# Side-chain substitutions in a minibinder against a Cytophagales PIN domain protein

The target is a putative nucleic-acid-binding protein from Cytophagales that contains a PIN domain. The site is mostly helical, with a patch of aromatic and aliphatic side chains bordered by polar and charged ones.

Target sequence: MKRIFLDTNVLLSFHSCDAEPILQKAIDLIFQNIQDDKFRGLISIVTFYQLLYFLEKKYASAKIASNRAYAYLELLEIGRFEPETLKGISYNFWPDYEDGLQYASALSCNAEVIITTNSKDFFASKIKVIDPLNFILQSGIE

The binder has 92 residues and meets the site with its first and third helices.

Starting binder sequence: SPLVEKNRRALGRIAVNLLKKADNTDDEDGVIKELEDKFKAQFEKALAKADKELPGKEAEKTKKENKALYEKLLKTSKQFIKDHFEEMAKRQ

Modelled complex:
Amino acid sequence: MKRIFLDTNVLLSFHSCDAEPILQKAIDLIFQNIQDDKFRGLISIVTFYQLLYFLEKKYASAKIASNRAYAYLELLEIGRFEPETLKGISYNFWPDYEDGLQYASALSCNAEVIITTNSKDFFASKIKVIDPLNFILQSGIE
Amino acid sequence: SPLVEKNRRALGRIAVNLLKKADNTDDEDGVIKELEDKFKAQFEKALAKADKELPGKEAEKTKKENKALYEKLLKTSKQFIKDHFEEMAKRQ
């Protein structure tokens, strides 16, 4: 089963249904295939924190934010990361440390692809980086 | 167990979708009913799949685990939906 790593913005757009229509359809299809066990969906702990923060702002309630965020844990796996991987993250290659931390998580959990709407931010990645629409097209998913 | 994890993800997607639907309706009972119906359908599918794909003793263990998962996630998901509508009612 292919292990796919989701950037924070992909998860937030899935939740809010607020991407442009074609991109949103691709994101929704990715999550449908995670549910159908065609892919193993992975996020970092950074993404989970950002989700909690986003949901608390959206719902104005820590309780509701927590409920919503924890519901995703039945669908998604949080990729842990090893200290050795963190030691390899350098500002010279990862000017936004948040993206570097996501990459470290993707490495540590053996992600085969990173799905993001911001491929340029992952220019230093050794893992394949692809946007949601191109991922659907290359995977032959309807 | 692979079949138990597959069932967990399927139930998780149903729960996430119904919670998102709750954002756009006043009909708490309708959301809960749809959750119950979809959870039951997925649970029946998981039982049938275990019987089809696994030898008898392993199938029975898997079905027991899937039943426990179904009961836990249904209870939790219904509570999350109820919490949502309770919170929205406070703000009206």

Every structure and binding outcome here is computed rather than measured. Each variant is built on the best design so far, called the incumbent, and compared with it. Substitutions always refer to the binder.

## Variant 1: D83L/E87R

Two acidic residues on helix 3 become leucine and arginine. Binder D83 forms a salt bridge with target K63 and a hydrogen bond with N67, while binder E87 rests against target S61 and I64.

Predicted affinity decreases sharply, and the variant has no reliable placement on the target. Removing two negative charges and adding a positive one near target K63 is plausibly unfavorable, though the substitutions cannot be judged separately.

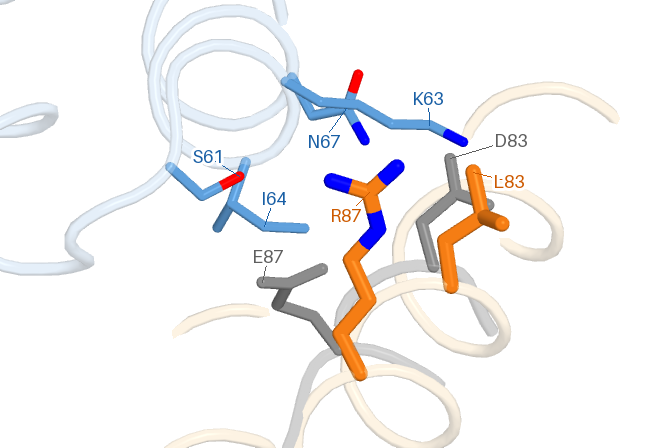
D83L/E87R laid onto the incumbent's pose, with old side chains in gray, new ones in orange, and target S61, K63, I64 and N67 in blue. Here and below, any dashes link polar atoms that lie close in one sampled model; the discussion ignores those that don't recur across predictions.

## Variant 2: L19F

Phenylalanine replaces L19 on helix 1, a leucine that lies against target R68 and hydrogen bonds to it through the backbone.

The result is a large decrease in predicted affinity. The binding geometry becomes uncertain, so one can only infer that a rigid ring fits poorly beside R68.

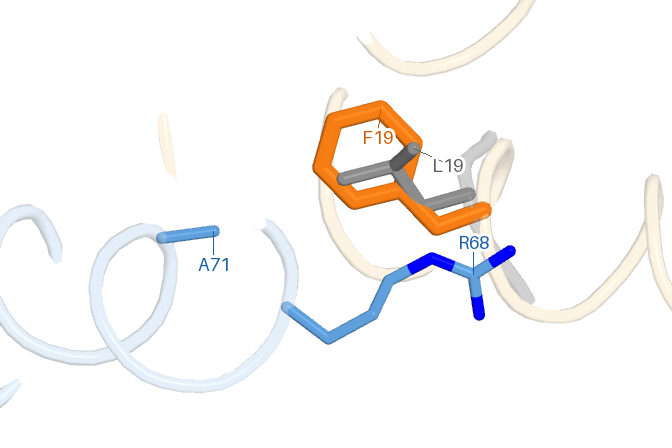
L19F beside target R68 and A71.

## Variant 3: R8N

Binder R8, early in helix 1, lies against target E74 and forms a salt bridge with it. Here it becomes the shorter, neutral asparagine.

Predicted affinity decreases. The asparagine hydrogen bonds to both the side chain and backbone of E74, but these neutral bonds probably do not make up for the lost charge pair.

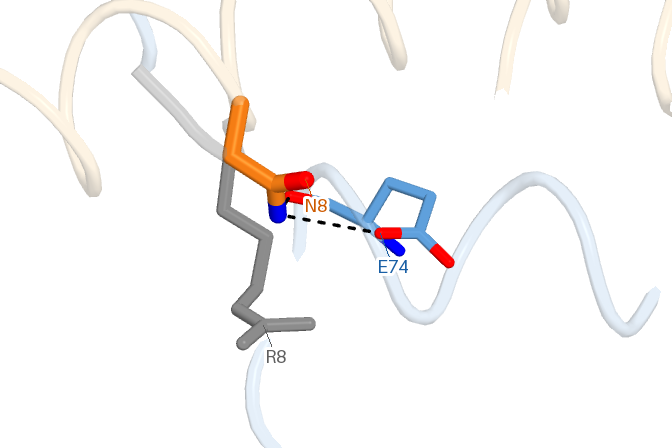
R8N next to target E74.

## Variant 4: D23N

This substitution turns a carboxylate on helix 1 into an amide. Binder D23 touches and hydrogen bonds to target Y59, and makes a salt bridge with target R68.

Predicted affinity decreases steeply, leaving no dependable model of the complex. Asparagine is nearly the same size as aspartate, which points to charge or hydrogen bonding as the cause.

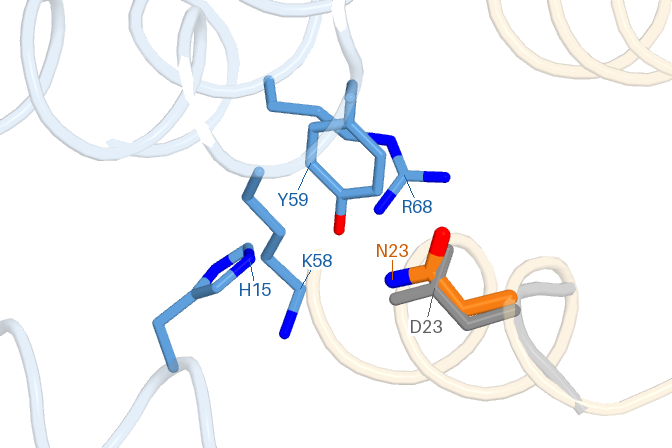
D23N overlaid on the incumbent's pose, near target H15, K58, Y59 and R68.

## Variant 5: H84V/R91M

Two polar residues on helix 3 become hydrophobic. Binder H84 hydrogen bonds to target R68, and binder R91 to the backbone of target Y59 and A60.

The pair brings a large decrease in predicted affinity. The valine only grazes target I64 and R68, while the methionine lies against Y59. The lost hydrogen bonds are a likely cause, with each position's share unknown.

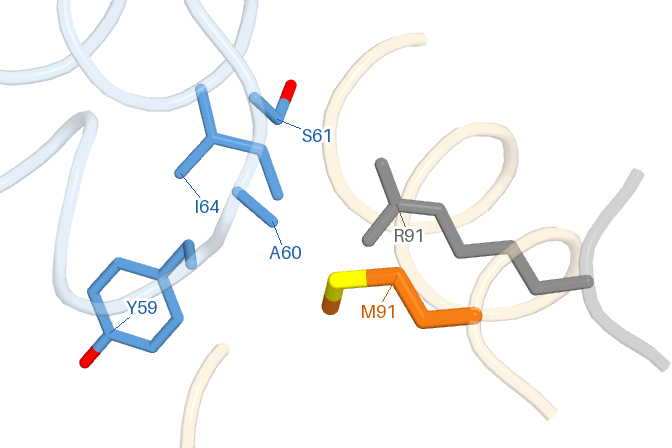
R91M with target Y59, A60, S61 and I64.

## Variant 6: R8N/V16Y

Asparagine again replaces the arginine paired with target E74, now alongside a tyrosine at binder position 16. The original valine, midway along helix 1, sits against target F14, A71 and Y72.

Predicted affinity decreases greatly, and the binder cannot be placed with confidence. R8N alone costs less, suggesting that tyrosine adds to the damage, perhaps by crowding the hydrophobic patch.

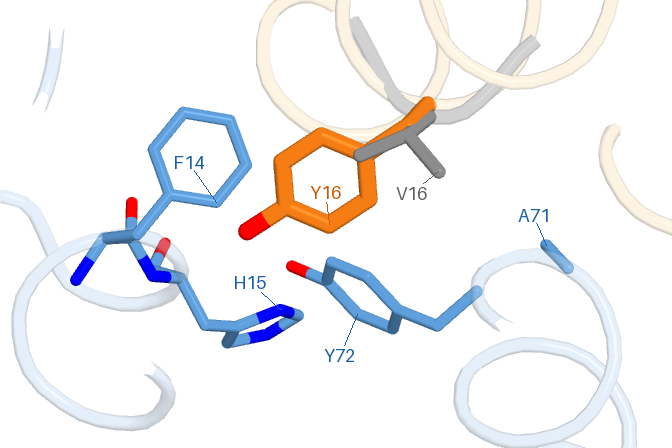
V16Y superimposed on the incumbent's pose, among target F14, H15, A71 and Y72.

## Variant 7: L19I

Binder L19, the leucine against target R68, becomes its isomer isoleucine.

A steep decrease in predicted affinity follows, with no trustworthy bound arrangement. Size and hydrophobicity hardly change, so branching closer to the backbone may disturb the fit in this design.

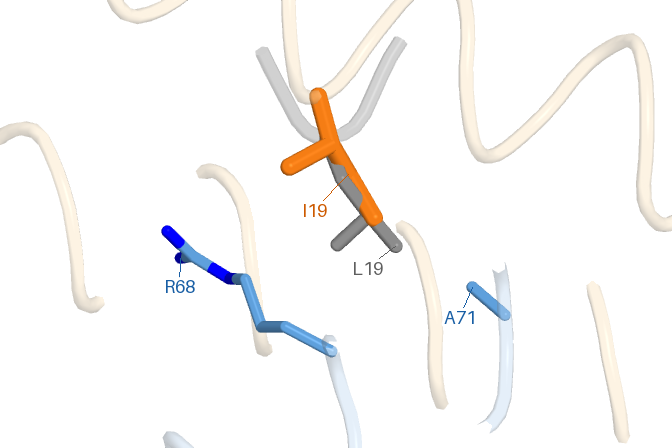
L19I near target R68 and A71.

## Variant 8: V16I

Isoleucine adds one carbon to binder V16, which contacts target F14, A71 and Y72.

Predicted affinity increases. The isoleucine keeps those partners and also reaches target L75, probably filling the hydrophobic patch more completely. Nearby, binder R9 gains a hydrogen bond to the backbone of target I34, while binder R13 loses one to the backbone of target F31. V16I is carried forward in the new incumbent.

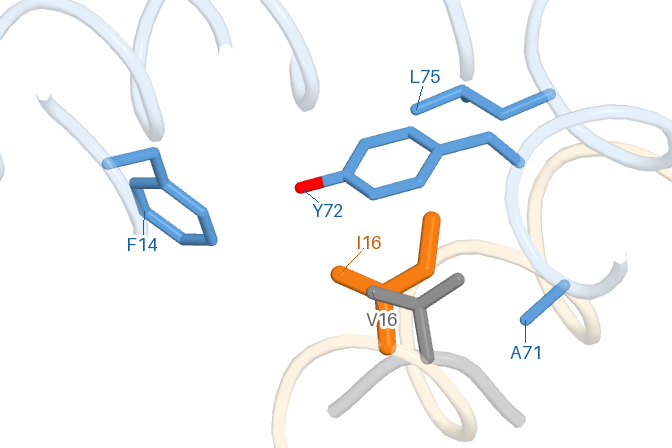
V16I with target F14, A71, Y72 and L75.

## Variant 9: I16M

The newly installed I16, touching target F14, A71, Y72 and L75, becomes a longer, unbranched methionine.

Predicted affinity decreases sharply. Methionine keeps most of these neighbors but exchanges target F14 for F31. Hydrophobic character alone seems insufficient, and the patch may prefer a compact, branched side chain to a flexible one.

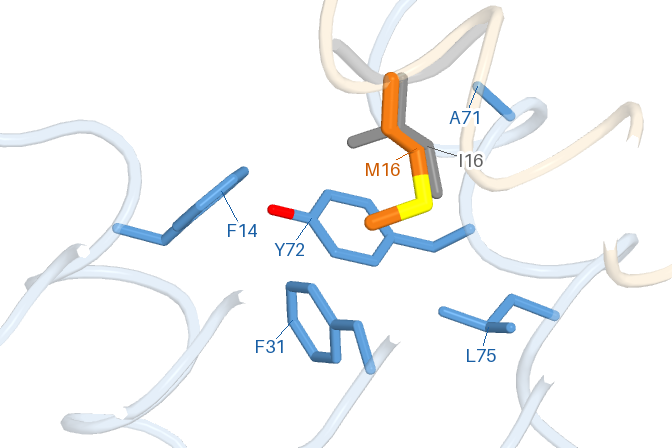
I16M among target F14, F31, A71, Y72 and L75.

## Variant 10: D23Y

Tyrosine takes the place of binder D23, the aspartate that engages target Y59 and R68.

There is a large decrease in predicted affinity, and no well-defined complex emerges. The ring's bulk may contribute, but the similar result with asparagine suggests that losing the carboxylate is enough.

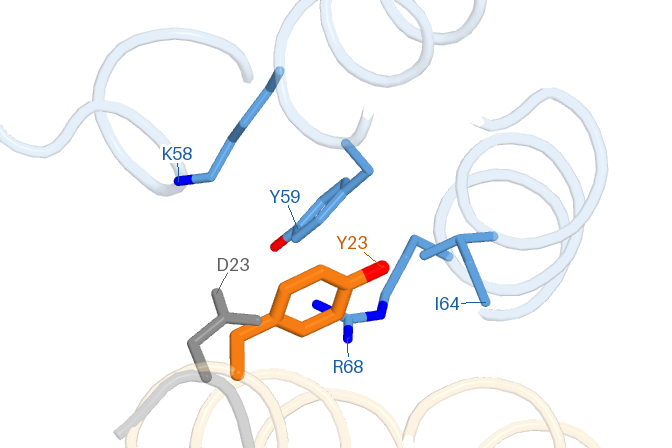
D23Y laid onto the incumbent's pose, with target K58, Y59, I64 and R68.

## Variant 11: R8Y

Binder R8, the salt-bridge partner of target E74, becomes tyrosine.

Predicted affinity decreases by a wide margin. The ring still lies against E74 but offers no positive charge, and binder A10 loses contact with target Q35. As with R8N, touching the glutamate appears to be a poor substitute for pairing with its charge.

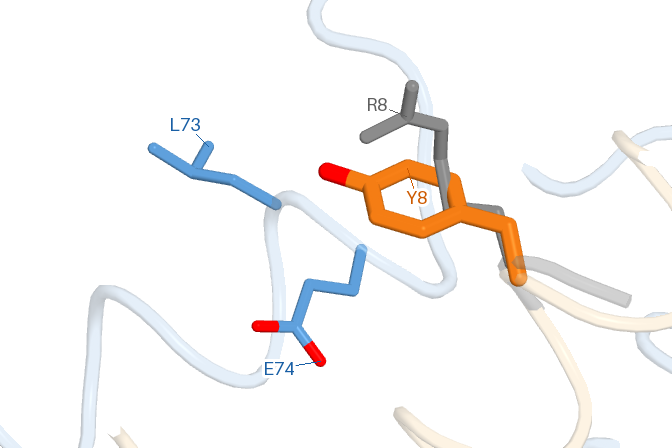
R8Y beside target L73 and E74.

## Variant 12: D23Q/E86I

Glutamine replaces binder D23, the partner of target Y59 and R68. On helix 3, isoleucine replaces E86, which only brushes target K63.

Predicted affinity decreases heavily, and the binder's position is unresolved. This fits a need for aspartate at position 23, although a contribution from E86I cannot be excluded.

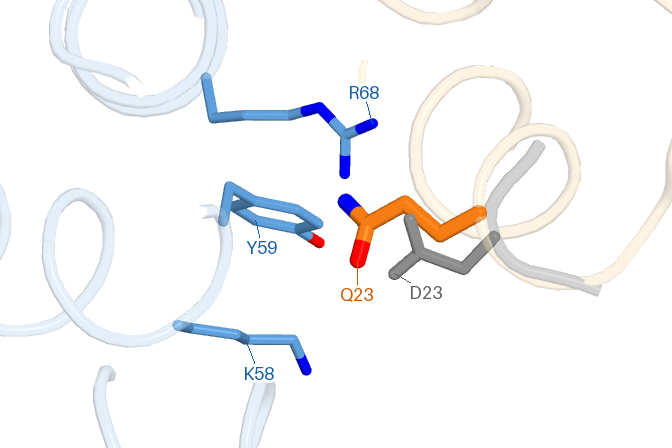
D23Q overlaid on the incumbent's pose, near target K58, Y59 and R68.

## Variant 13: E87L/R91D

On helix 3, E87 becomes leucine and R91 reverses its charge. The glutamate contacts target S61 and I64, and the arginine hydrogen bonds to the backbone of target Y59 and A60.

Together they decrease predicted affinity. Leucine retains only I64, the aspartate finds no lasting partner, and binder K20 loses its hydrogen bond to the backbone of target F14. The loss of polar contacts may explain the result, and either substitution could be responsible.

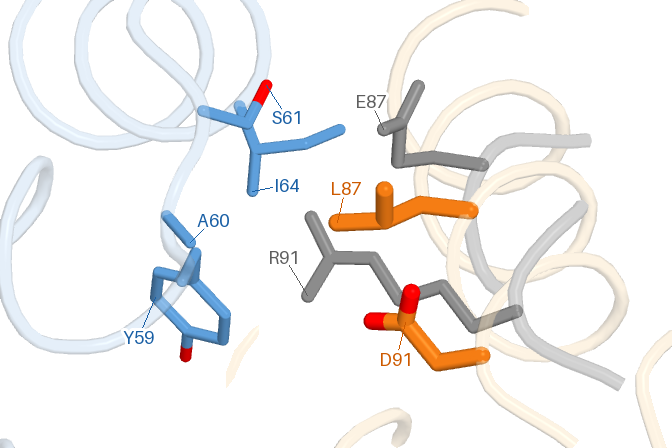
E87L/R91D with target Y59, A60, S61 and I64.

## Variant 14: F80Y/R91G

Binder F80, which rests on target N67 from helix 3, gains a hydroxyl group. Binder R91 gives up the side chain that bonds to the backbone of target Y59 and A60.

Predicted affinity increases. The tyrosine touches target A71 as well as N67, while the glycine makes no consistent contact. Binder E87 gains a hydrogen bond to target S61 and contact with K63, and binder M88 meets target I64, although binder D83 loses its salt bridge to K63.

Helix 3 may be settling more favorably against the target, but neither substitution can take the credit alone. Both join V16I in the incumbent.

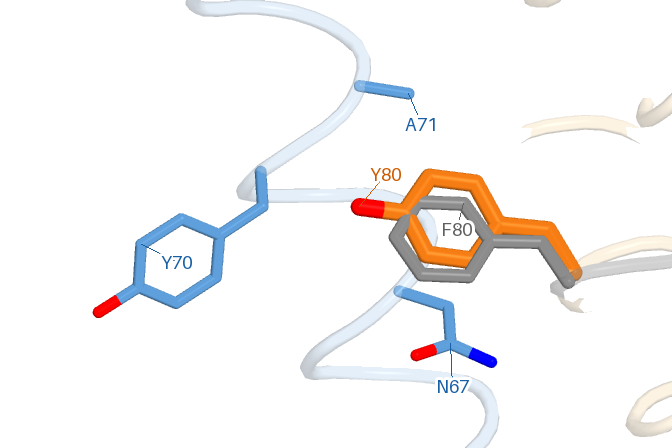
F80Y near target N67, Y70 and A71.

## Variant 15: R13Y/I16L

Tyrosine and leucine enter helix 1 together. In the incumbent, R13 forms a salt bridge with target D28, lies against F31 and Q32, and hydrogen bonds to Q35. Binder I16 contacts target F14, A71, Y72 and L75.

Predicted affinity is essentially unchanged, so the incumbent stays. The tyrosine hydrogen bonds to target D28 and Q32 and lies along F31 and Q35, while the leucine loses F14. Binder K6 gains a salt bridge with target D36, and binder R9 lets go of target I34. Gains and losses may cancel, or both substitutions may be nearly neutral.

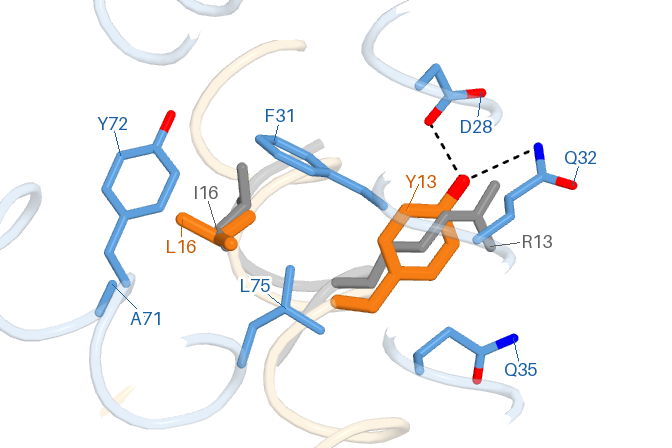
R13Y/I16L with target D28, F31, Q32, Q35, A71, Y72 and L75.

## Variant 16: K6A

Alanine shortens binder K6, which sits near the start of helix 1 against target D36.

The outcome is a decrease in predicted affinity. Alanine scarcely reaches target Q35 and D37, and binder E87 loses some contact with target S61. A long, positive side chain probably suits the acidic edge formed by target D36 and D37.

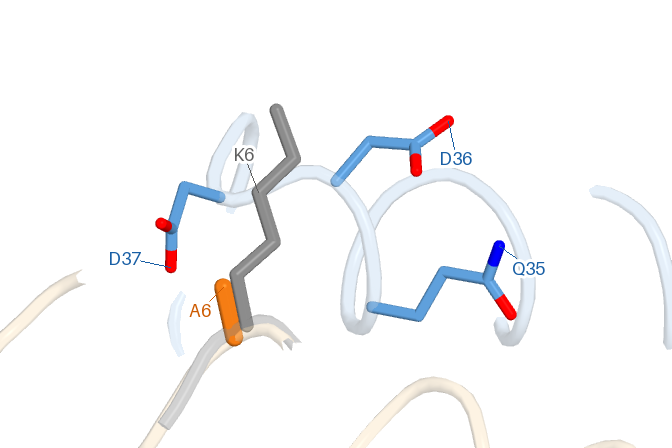
K6A beside target Q35, D36 and D37.

## Variant 17: R13L/L19I

Leucine replaces binder R13, which engages target D28, F31, Q32 and Q35. Isoleucine replaces binder L19 beside target R68.

Predicted affinity decreases. The new leucine contacts target F31, Q32, Q35 and L75, but target D28 loses both its salt bridge and a hydrogen bond from binder N17, a plausible cost. The isoleucine preserves the contacts with R68, yet may also contribute, given its earlier result. The contacts do not explain why this pair is less disruptive than L19I alone in the starting design.

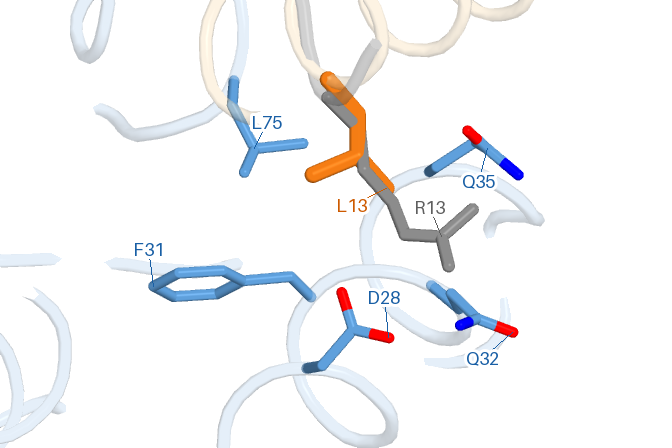
R13L among target D28, F31, Q32, Q35 and L75.

## Variant 18: D23N/E87D

Binder D23, paired with target Y59 and R68, becomes asparagine. Binder E87, which hydrogen bonds to target S61 and touches K63 and I64, is shortened to aspartate.

Predicted affinity decreases sharply, with no convincing placement of the binder. D23N alone does the same to the starting design, so it probably suffices here, and little can be concluded about E87D.

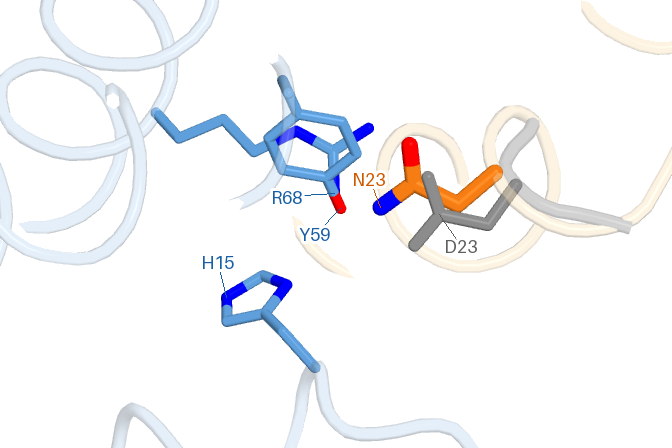
D23N superimposed on the incumbent's pose, near target H15, Y59 and R68.

## The final design: V16I/F80Y/R91G

Variant 14 is the best design overall, with a predicted affinity far above that of the start and a confidently modelled interface.

Final binder sequence: SPLVEKNRRALGRIAINLLKKADNTDDEDGVIKELEDKFKAQFEKALAKADKELPGKEAEKTKKENKALYEKLLKTSKQYIKDHFEEMAKGQ

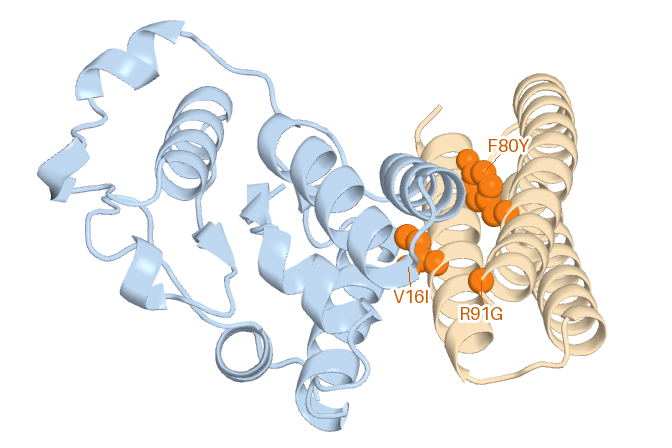
The final complex, with the target in pale blue, the binder in pale orange, and V16I/F80Y/R91G marked by orange spheres.

## What this target wants from a binder

At the center of the site, the predictions favor a medium-sized, branched hydrophobic residue at binder position 16, facing target F14, A71, Y72 and L75. Isoleucine outranks valine, and leucine is tolerated alongside R13Y. Methionine, and probably tyrosine, are best avoided.

Around that patch, they favor complementary charges on helix 1. The most consistent case is aspartate at 23, facing target Y59 and R68, since every variant that replaces it has much lower predicted affinity. Arginine at 8 suits target E74, and lysine at 6 suits the edge around target D36. Position 13 appears to want a side chain that both covers target F31 and bonds to D28, as arginine and tyrosine do. At 19, leucine is preferred to phenylalanine or isoleucine.

On helix 3, the evidence comes only from paired substitutions. The predictions favor tyrosine at 80, against target N67 and A71, together with glycine at 91, so an arginine there is not essential. They also favor keeping binder D83, H84 and E87 as polar partners for target N67, R68 and S61, respectively, and avoiding hydrophobic replacements at those positions.